# Improving an Antibody Step by Step: Reading Mutations Through Their Contacts

The target is the Cro/Cl family transcriptional regulator from *Burkholderia*.

Target sequence: MNKLLAFINGMAVAARANFCARIGASEGYLRKAISVGHNLGAGLCVRIERESSHEVTRRDLRPDDWQDIWPELTEQKEVA

Starting antibody, VH and VL, each numbered sequentially along its own chain: VH: QVQLVQSGAEVKKPGSSVKVSCKASGGTLRNHTISWVRQAPGQGLEWMGGIFARYGTTNYAQKFQGRVTITADESSAYMELSSLRSEDTAVYYCATIDYRSGRDAFDYWGQGTLVTVSS VL: DIQMTQSPSTLSASVGDRVTITCRASQNIENYLAWYQQKPGKAPNLLIYKASKLYTGVPSRFSGSGSGTEFTLTISSLQPDDLATYYCQQSFFLRTFGQGTKVEVK

Modelled complex:
Amino acid sequence: MNKLLAFINGMAVAARANFCARIGASEGYLRKAISVGHNLGAGLCVRIERESSHEVTRRDLRPDDWQDIWPELTEQKEVA
Amino acid sequence: QVQLVQSGAEVKKPGSSVKVSCKASGGTLRNHTISWVRQAPGQGLEWMGGIFARYGTTNYAQKFQGRVTITADESSAYMELSSLRSEDTAVYYCATIDYRSGRDAFDYWGQGTLVTVSS
Amino acid sequence: DIQMTQSPSTLSASVGDRVTITCRASQNIENYLAWYQQKPGKAPNLLIYKASKLYTGVPSRFSGSGSGTEFTLTISSLQPDDLATYYCQQSFFLRTFGQGTKVEVK
């Protein structure tokens, strides 16, 4: 959630408005959810990940339970 | 095992543009973000920007905003840098993050492309 | 922008020495920090991600620690193969590399 806050704060005002429109949530809602520590809905997390170009991921937004929501994102080992 | 193969070295005049390509071998880029990182001779690494290949969404470092354009398809990514200056002489790397890994760090790198800007 | 400052800029050490490289962020970046090794004439390679997690295939003599604003990369016993320049990189907001630390093996 602090990553989302940093991303929002790093945008110009017009860019923030556009980003919020693309994800279907208000800036006020996002800031409130961050402030009180409420989880964002799964669909909104996916849209934030997409529209931020993976700067803010579903794992960043739901660090405690992303595995229960998106089991397909289980870490894959790399073959060196 | 994704391998990234970049286009060859380029010599460019000031004021022109360059487009460097990065092609995935042994896989696709659709589940990756692709970034471009440059390194001037004797200098450190500098992140320029990146793209989420599946959806085409981009982020750029402020220093390069307006001069750099990053695009991608399923197998390749491209970086175009315009209004070239001598200080743009550098090796340009593409690098990927598999977004499913959760590492948020560049796990695969291309071999680099030398771009020389001289009159 | 989040600035990343590495120290030292250059170090020289003997085989078997414990080597410590530090990286300082201009603001709290939590654990969104990676370490890379770059050998002369080659692309960088990932060593450590999320401040302390060892990337697959990286020798266990490499370790990372820290959170917030101060981070360290440690090589427990320097080997000749560790001749390289090392970079930290934050990913908390966009991406910024440190200026690099060149490690020379005596």

Every structure and every binding effect described here is computed; none has been measured in a laboratory.

## 1. VH G50V

Carrying G50V, the complex with the target is predicted to be about as stable as the reference, here the starting antibody. Position 50 lies in CDR-H2, where glycine only brushes target S53. Valine adds a light touch on target E55, but nearby bonds rearrange: VH N59 loses its hydrogen bond to the backbone of target S52, and VL L94 loses its backbone bond to E55. A small greasy side chain probably offers little to such polar neighbors. The reference keeps G50.

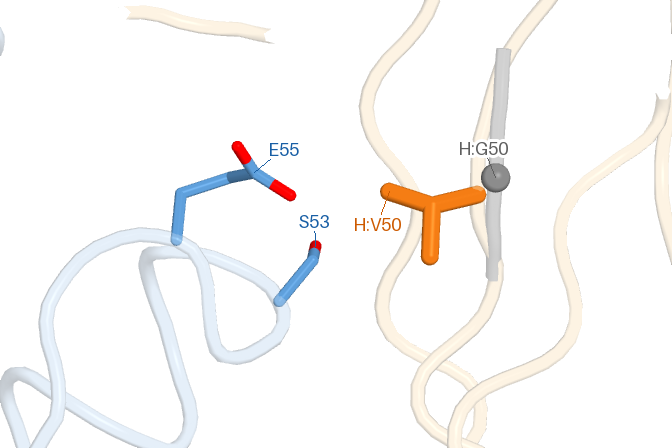
VH G50V near target S53 and E55, with the old side chain in gray, the new one in orange and the target's residues in blue. Each close-up shows one of several predicted models, with close polar atoms joined by dashes; a bond that most other predictions lack is treated as absent in the text.

## 2. VH F52W

When F52W is introduced, the modelled complex with the target is tighter. In CDR-H2, F52 packs against target S53 and H54 and makes a backbone hydrogen bond to S53. Tryptophan keeps all of this and extends the packing to target E49 and R50. The likely reason is its larger aromatic surface, which can cover more of the target at once. The gain comes even though two contacts elsewhere disappear: the backbone bond from VH R100 to target R59, and the packing of VL Y32 on target D60. W52 joins the reference.

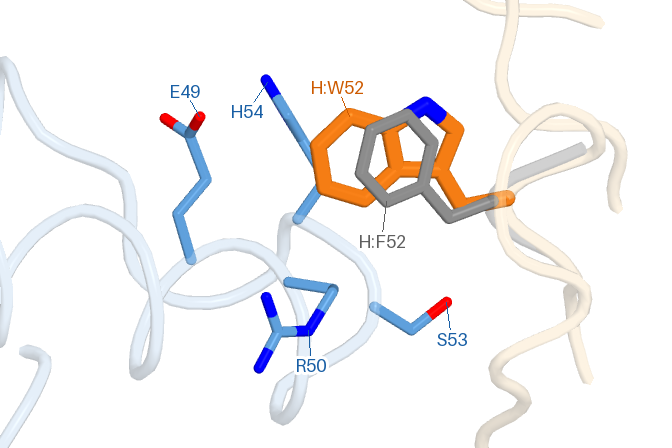
VH F52W beside target E49, R50, S53 and H54.

## 3. VH G50Y/VH D98I/VL Y32L

Logged: G50Y/D98I/Y32L. Predicted affinity for the target worsens sharply. In the reference, VH G50 grazes target S53, VH D98 in CDR-H3 has no steady partner, and VL Y32 in CDR-L1 packs on target K3 and hydrogen-bonds to target D60. With all three mutations, the model no longer places the antibody reliably, so the new contacts cannot be read. Leucine lacks tyrosine's ring and hydroxyl, which may matter beside K3 and D60, but the three changes cannot be separated. The reference is unchanged.

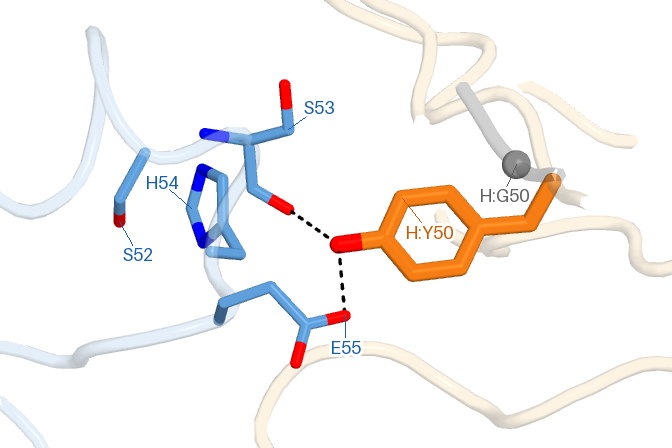
VH G50Y with target S52, S53, H54 and E55.

## 4. VH Y99T/VL S52D

Put simply, Y99T/S52D is predicted to make this binder stick to the target more tightly. VH Y99, in CDR-H3, packs on target H54. The smaller threonine still packs there and adds a backbone hydrogen bond to H54. VL position 52, in CDR-L2, has no steady target contact before or after, so the contacts do not show what S52D contributes. Two contacts lost earlier also return: VH R100 to target R59, and VL Y32 on target D60. A smaller residue at VH 99 may let the backbone come closer to H54, though the pair was only tested together. Both mutations enter the reference.

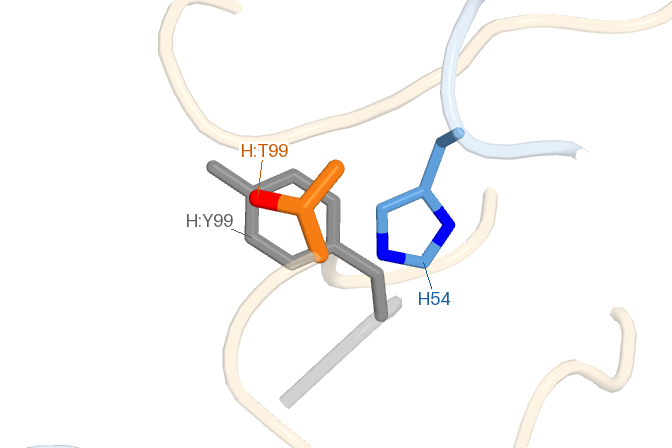
VH Y99T at target H54.

## 5. VH Y55D/VL Y32E

So here's the deal with the Y55D/Y32E variant: it is predicted to bind the target far worse. VH Y55, in CDR-H2, packs on target R50, and aspartate still touches that residue. VL Y32 packs on target K3 and D60 and hydrogen-bonds to D60. Glutamate gains a salt bridge with K3 but places a second negative charge near D60, and that repulsion may be part of the cost. VH W52 also loses its packing on target E49 and R50, and VH T99 its backbone bond to H54. Which mutation does more harm is unclear. Neither is kept.

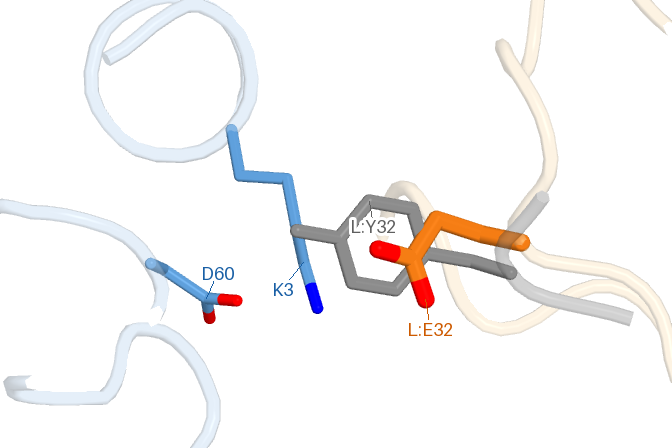
VL Y32E between target K3 and D60.

## 6. VH W52F/VH T99Y

With W52F/T99Y, the binder is expected to bind much less tightly. These mutations restore the starting residues at both positions. Phenylalanine at VH 52 still packs on target R50, S53 and H54 and keeps its backbone bond to S53, but it loses E49. Tyrosine at VH 99 packs on H54 without the backbone bond that T99 makes. Less aromatic surface and one fewer hydrogen bond plausibly add up, although the shares cannot be divided. The reference retains W52 and T99.

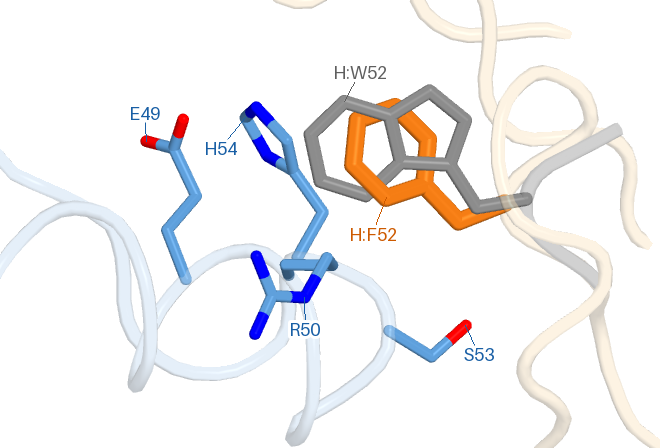
VH W52F with target E49, R50, S53 and H54.

## 7. VH W52T/VL T56Y

Carrying W52T/T56Y, the complex with the target is predicted to be far less stable than the reference. At VH 52, threonine hydrogen-bonds to target S53 and H54, but the broad packing across E49, R50, S53 and H54 is gone. In CDR-L2, VL T56 merely grazes target V79, while tyrosine packs on target E78. That new contact does not rescue the pair. Small and polar seems a poor replacement for a wide aromatic ring at VH 52, though T56Y may also play a part. Both are dropped.

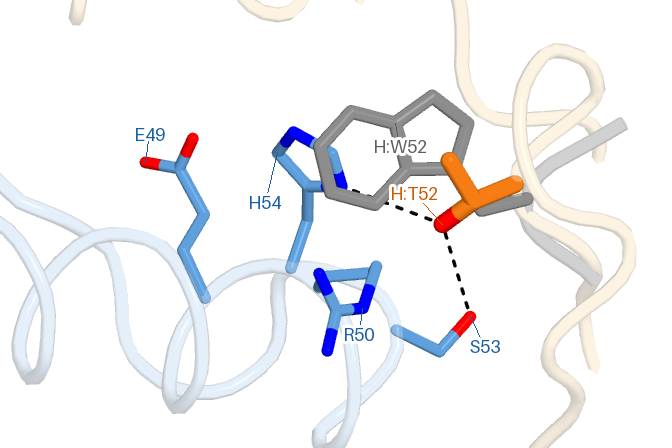
VH W52T facing target E49, R50, S53 and H54.

## 8. VH S101Q

When S101Q is introduced, the modelled complex with the target is essentially no different. VH S101, in CDR-H3, lightly touches target R59 and Q76. The longer glutamine packs on Q76 and hydrogen-bonds to its backbone. These look like gains, yet the prediction does not reward them, and the contacts alone do not say why. The reference keeps S101.

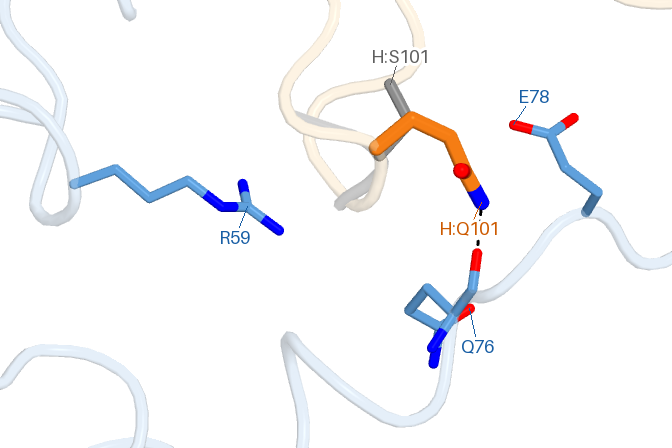
VH S101Q near target R59, Q76 and E78.

## 9. VH T99P/VL F92I

Logged: T99P/F92I. Predicted affinity for the target drops sharply. Proline at VH 99 keeps both the packing on target H54 and the backbone bond to it. The clearer change is in CDR-L3, where VL F92 packs on target N2, K3 and A6, while isoleucine reaches only K3. Losing the flat aromatic ring is a plausible cause, but proline's rigidity could also contribute, and the two are not tested apart. The reference stays as it was.

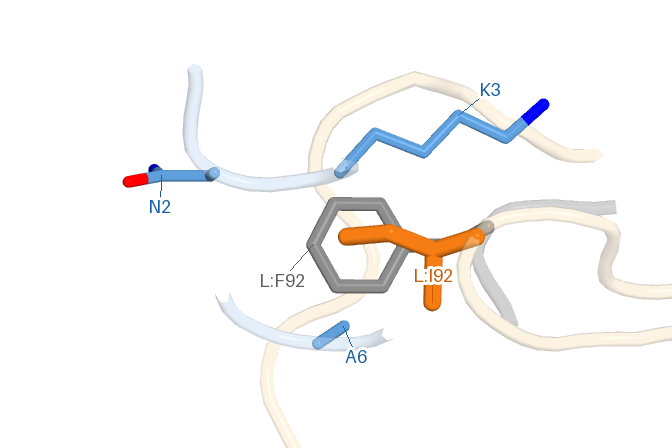
VL F92I against target N2, K3 and A6.

## 10. VH I51Q

Put simply, I51Q is predicted to make this binder stick to the target about as before. VH position 51, in CDR-H2, makes only slight contact with target S53, whether it holds isoleucine or glutamine. VH R100 loses its packing on target Q76, with no clear effect. A side chain with so little contact probably has little direct influence on binding. I51 remains.

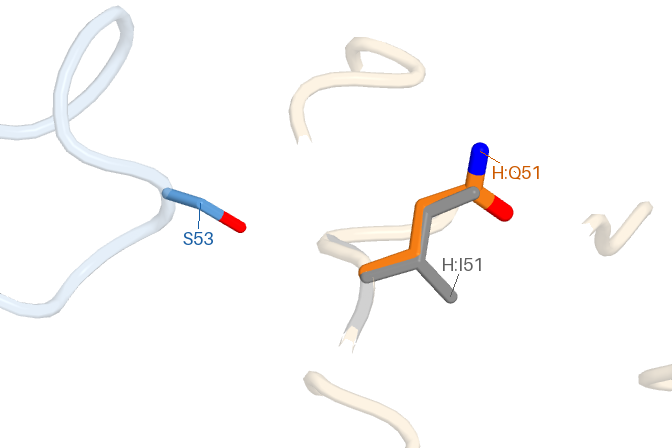
VH I51Q beside target S53.

## 11. VH G102E/VL T56R

So here's the deal with the G102E/T56R variant: it is predicted to bind the target about the same. In CDR-H3, VH G102 just touches target R59, and glutamate packs on it. In CDR-L2, VL T56 grazes target V79, and arginine forms a salt bridge with target E78. Opposite charges meet in both places, yet no overall gain appears, and the contacts do not explain why. The reference carries neither mutation.

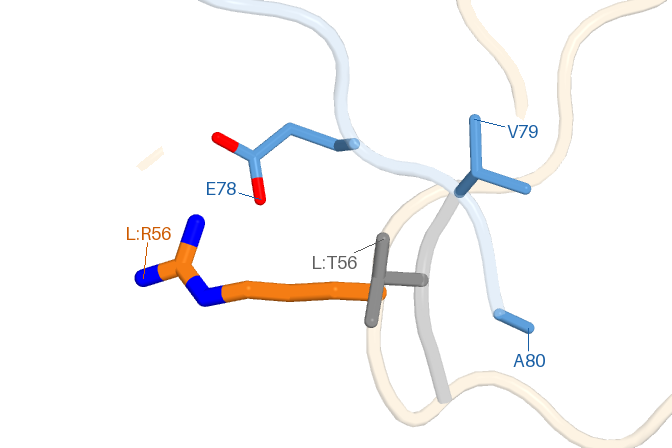
VL T56R with target E78, V79 and A80.

## 12. VH Y55K/VH D104G

With Y55K/D104G, the binder is expected to bind much less tightly. VH Y55 packs on target R50, and lysine still does, but now a positive charge sits against another positive charge. VH D104, in CDR-H3, lies near target D60 in the reference, an unfavorable pairing of like charges. Glycine removes that charge and has no steady contact of its own. Repulsion between K55 and R50 is one plausible cause, but the joint result cannot assign blame. Both positions revert.

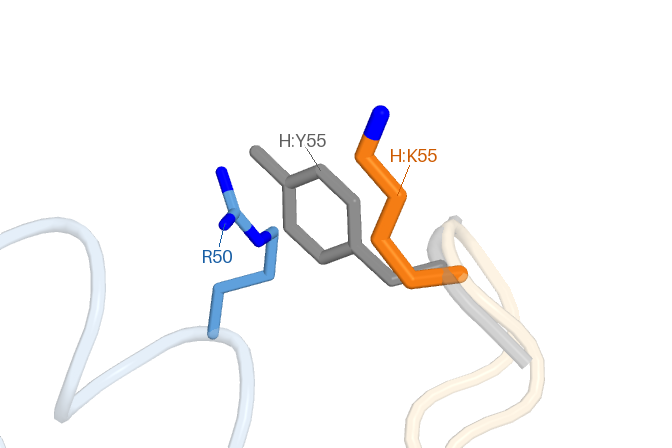
VH Y55K against target R50.

## 13. VL T56V/VL L94H

Carrying T56V/L94H, the complex with the target is predicted to be about as stable as the reference. Valine at VL 56 trades a faint touch on target V79 for one on A80. In CDR-L3, VL L94 packs on target E55, while histidine makes a backbone hydrogen bond to it. VH N59 also shifts its hydrogen bond from the backbone of target S52 to E55. Contacts are exchanged more than added, which fits the flat result. The reference does not change.

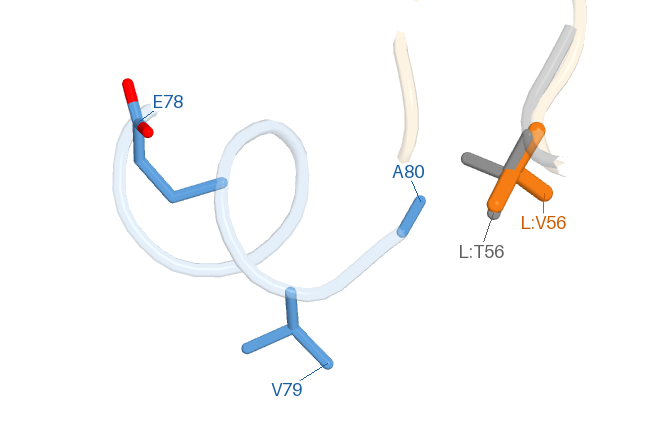
VL T56V near target E78, V79 and A80.

## 14. VL Y55F

When Y55F is introduced, the modelled complex with the target is essentially no different. VL position 55, in CDR-L2, has no steady target contact in the reference, and phenylalanine finds none. The mutation removes only a hydroxyl group, which appears to have no partner on the target to lose. Y55 stays.

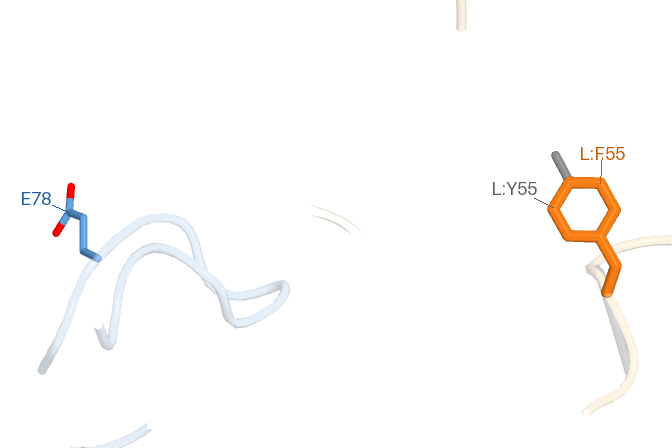
VL Y55F in the neighborhood of target E78.

## 15. VH N59R/VH R100L/VL Y32F

Logged: N59R/R100L/Y32F. Predicted affinity for the target improves. In CDR-H2, VH N59 hydrogen-bonds to the backbone of target S52. Arginine instead forms a salt bridge with target E55 and packs on F7 and E55. In CDR-H3, VH L100 keeps the backbone bond to target R59 and the packing on Q76, and adds packing on L73. In CDR-L1, VL F32 still packs on target K3 and D60 without the hydrogen bond to D60. VL R95 loses its own salt bridge with E55. Better matching of charge and greasy surface may explain the gain, but no single mutation can claim it. All three join the reference.

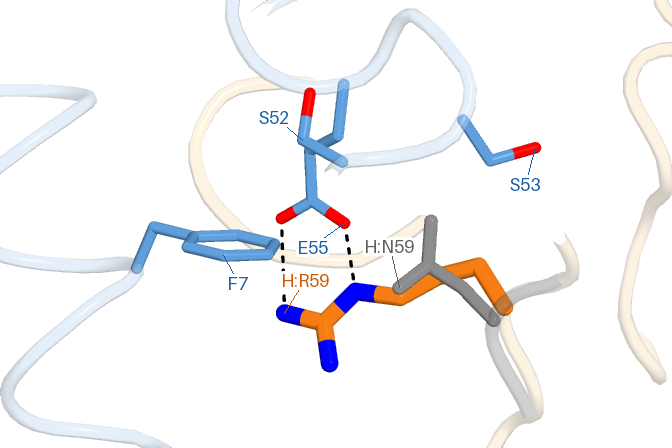
VH N59R with target F7, S52, S53 and E55.

## 16. VL Y55F

Put simply, Y55F is again predicted to leave this binder sticking to the target about as before, now on the updated reference. Neither tyrosine nor phenylalanine at VL 55 has a steady target contact. The changes at VH 59, VH 100 and VL 32 have not made this hydroxyl matter, probably because it still lacks a partner. Y55 is retained.

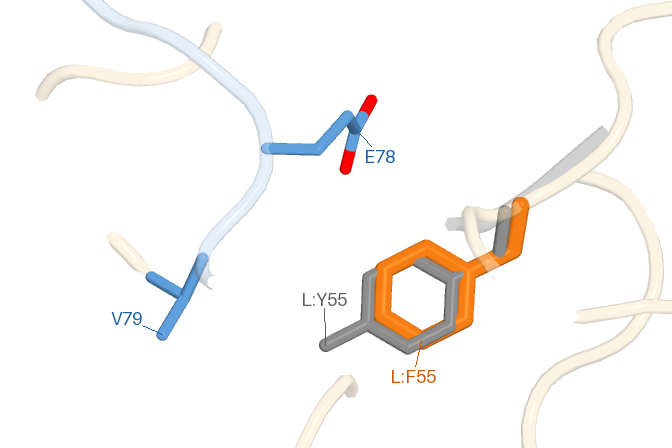
VL Y55F near target E78 and V79.

## 17. VH S101R

So here's the deal with the S101R variant: it is predicted to bind the target about the same. Serine at VH 101 only skims target R59 and Q76. Arginine packs on Q76 and E78, hydrogen-bonds to the backbone of Q76, and makes a backbone bond to target R59. As with glutamine here, more contacts bring no predicted benefit. Placing arginine close to target R59 may offset some of the gain. S101 remains.

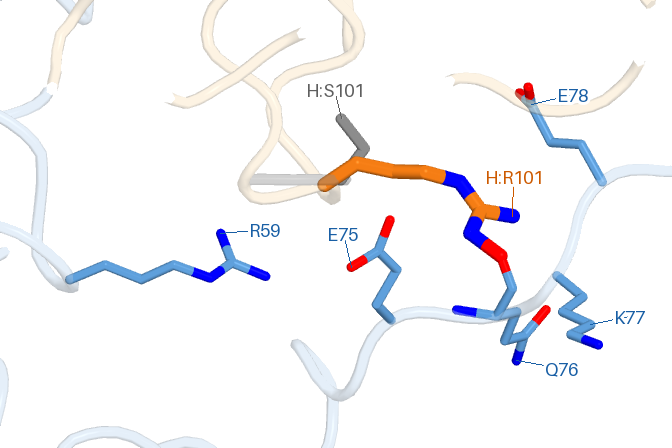
VH S101R among target R59, E75, Q76, K77 and E78.

## 18. VH L100Y

With L100Y, the binder is expected to bind about as tightly. VH L100 packs on target L73 and Q76. Tyrosine keeps L73, swaps Q76 for E72, and preserves the backbone bond to target R59. Both side chains can cover L73 with nonpolar surface, which may be why they are hard to tell apart. The reference keeps L100.

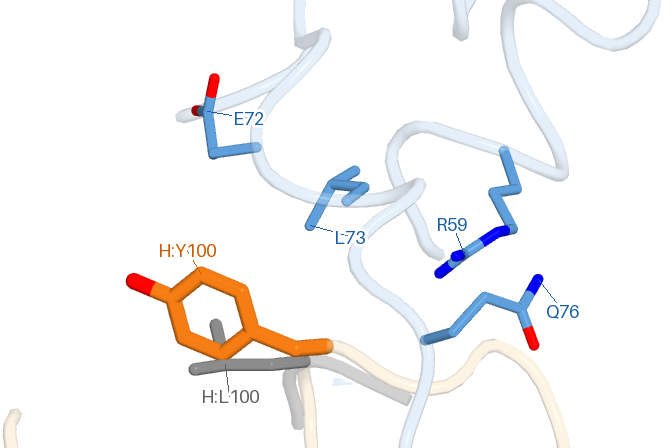
VH L100Y with target R59, E72, L73 and Q76.

## The final design

The overall best is the reference from step 15. It carries F52W, Y99T, N59R and R100L in VH, and S52D and Y32F in VL. Its predicted binding is far better than that of the starting antibody.

Final antibody, VH and VL: VH: QVQLVQSGAEVKKPGSSVKVSCKASGGTLRNHTISWVRQAPGQGLEWMGGIWARYGTTRYAQKFQGRVTITADESSAYMELSSLRSEDTAVYYCATIDTLSGRDAFDYWGQGTLVTVSS VL: DIQMTQSPSTLSASVGDRVTITCRASQNIENFLAWYQQKPGKAPNLLIYKADKLYTGVPSRFSGSGSGTEFTLTISSLQPDDLATYYCQQSFFLRTFGQGTKVEVK

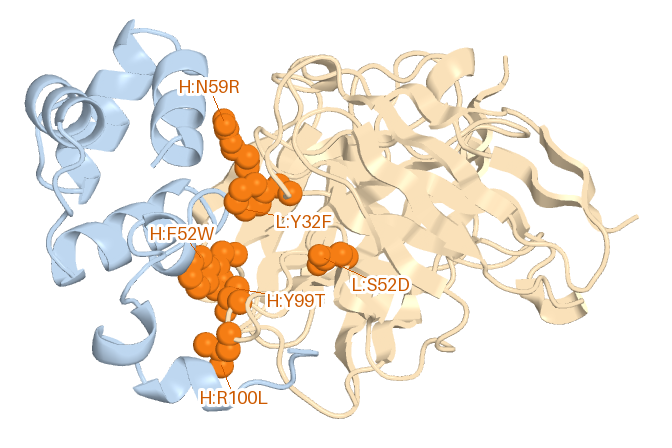
The whole final complex, with the target in pale blue, the binder in pale orange, and the side chains that differ from the start as orange spheres.

## What this target wants from a binder

The predictions most clearly favor a wide aromatic side chain at VH 52, over target E49, R50, S53 and H54. Tryptophan beats phenylalanine when tested alone, and threonine appears only in a much weaker pair. At VH 99, a small residue that allows a backbone bond to H54 looks favorable, but contact there is not enough, since proline keeps it in a failing pair.

On the light chain, the predictions favor aromatic rings at VL 32, beside K3 and D60, and at VL 92, over N2, K3 and A6. The hydroxyl at VL 32 seems dispensable. Evidence against leucine, glutamate and isoleucine at these positions comes only from combined mutations.

Charge and greasy surface should match the target. Arginine at VH 59 suits E55, and leucine or tyrosine at VH 100 suits L73, although the arginine and leucine arrived together. Tyrosine at VH 55 remains the safer choice against R50, because aspartate and lysine both appear in much weaker pairs. It also seems prudent to avoid new negative charge near D60 and new positive charge near R50.

Finally, extra contacts are not a goal in themselves. VH 101 gains several with no predicted benefit, while VH 51 and VL 55 tolerate the changes tried. Effort is better spent on the aromatic and charge-matched positions.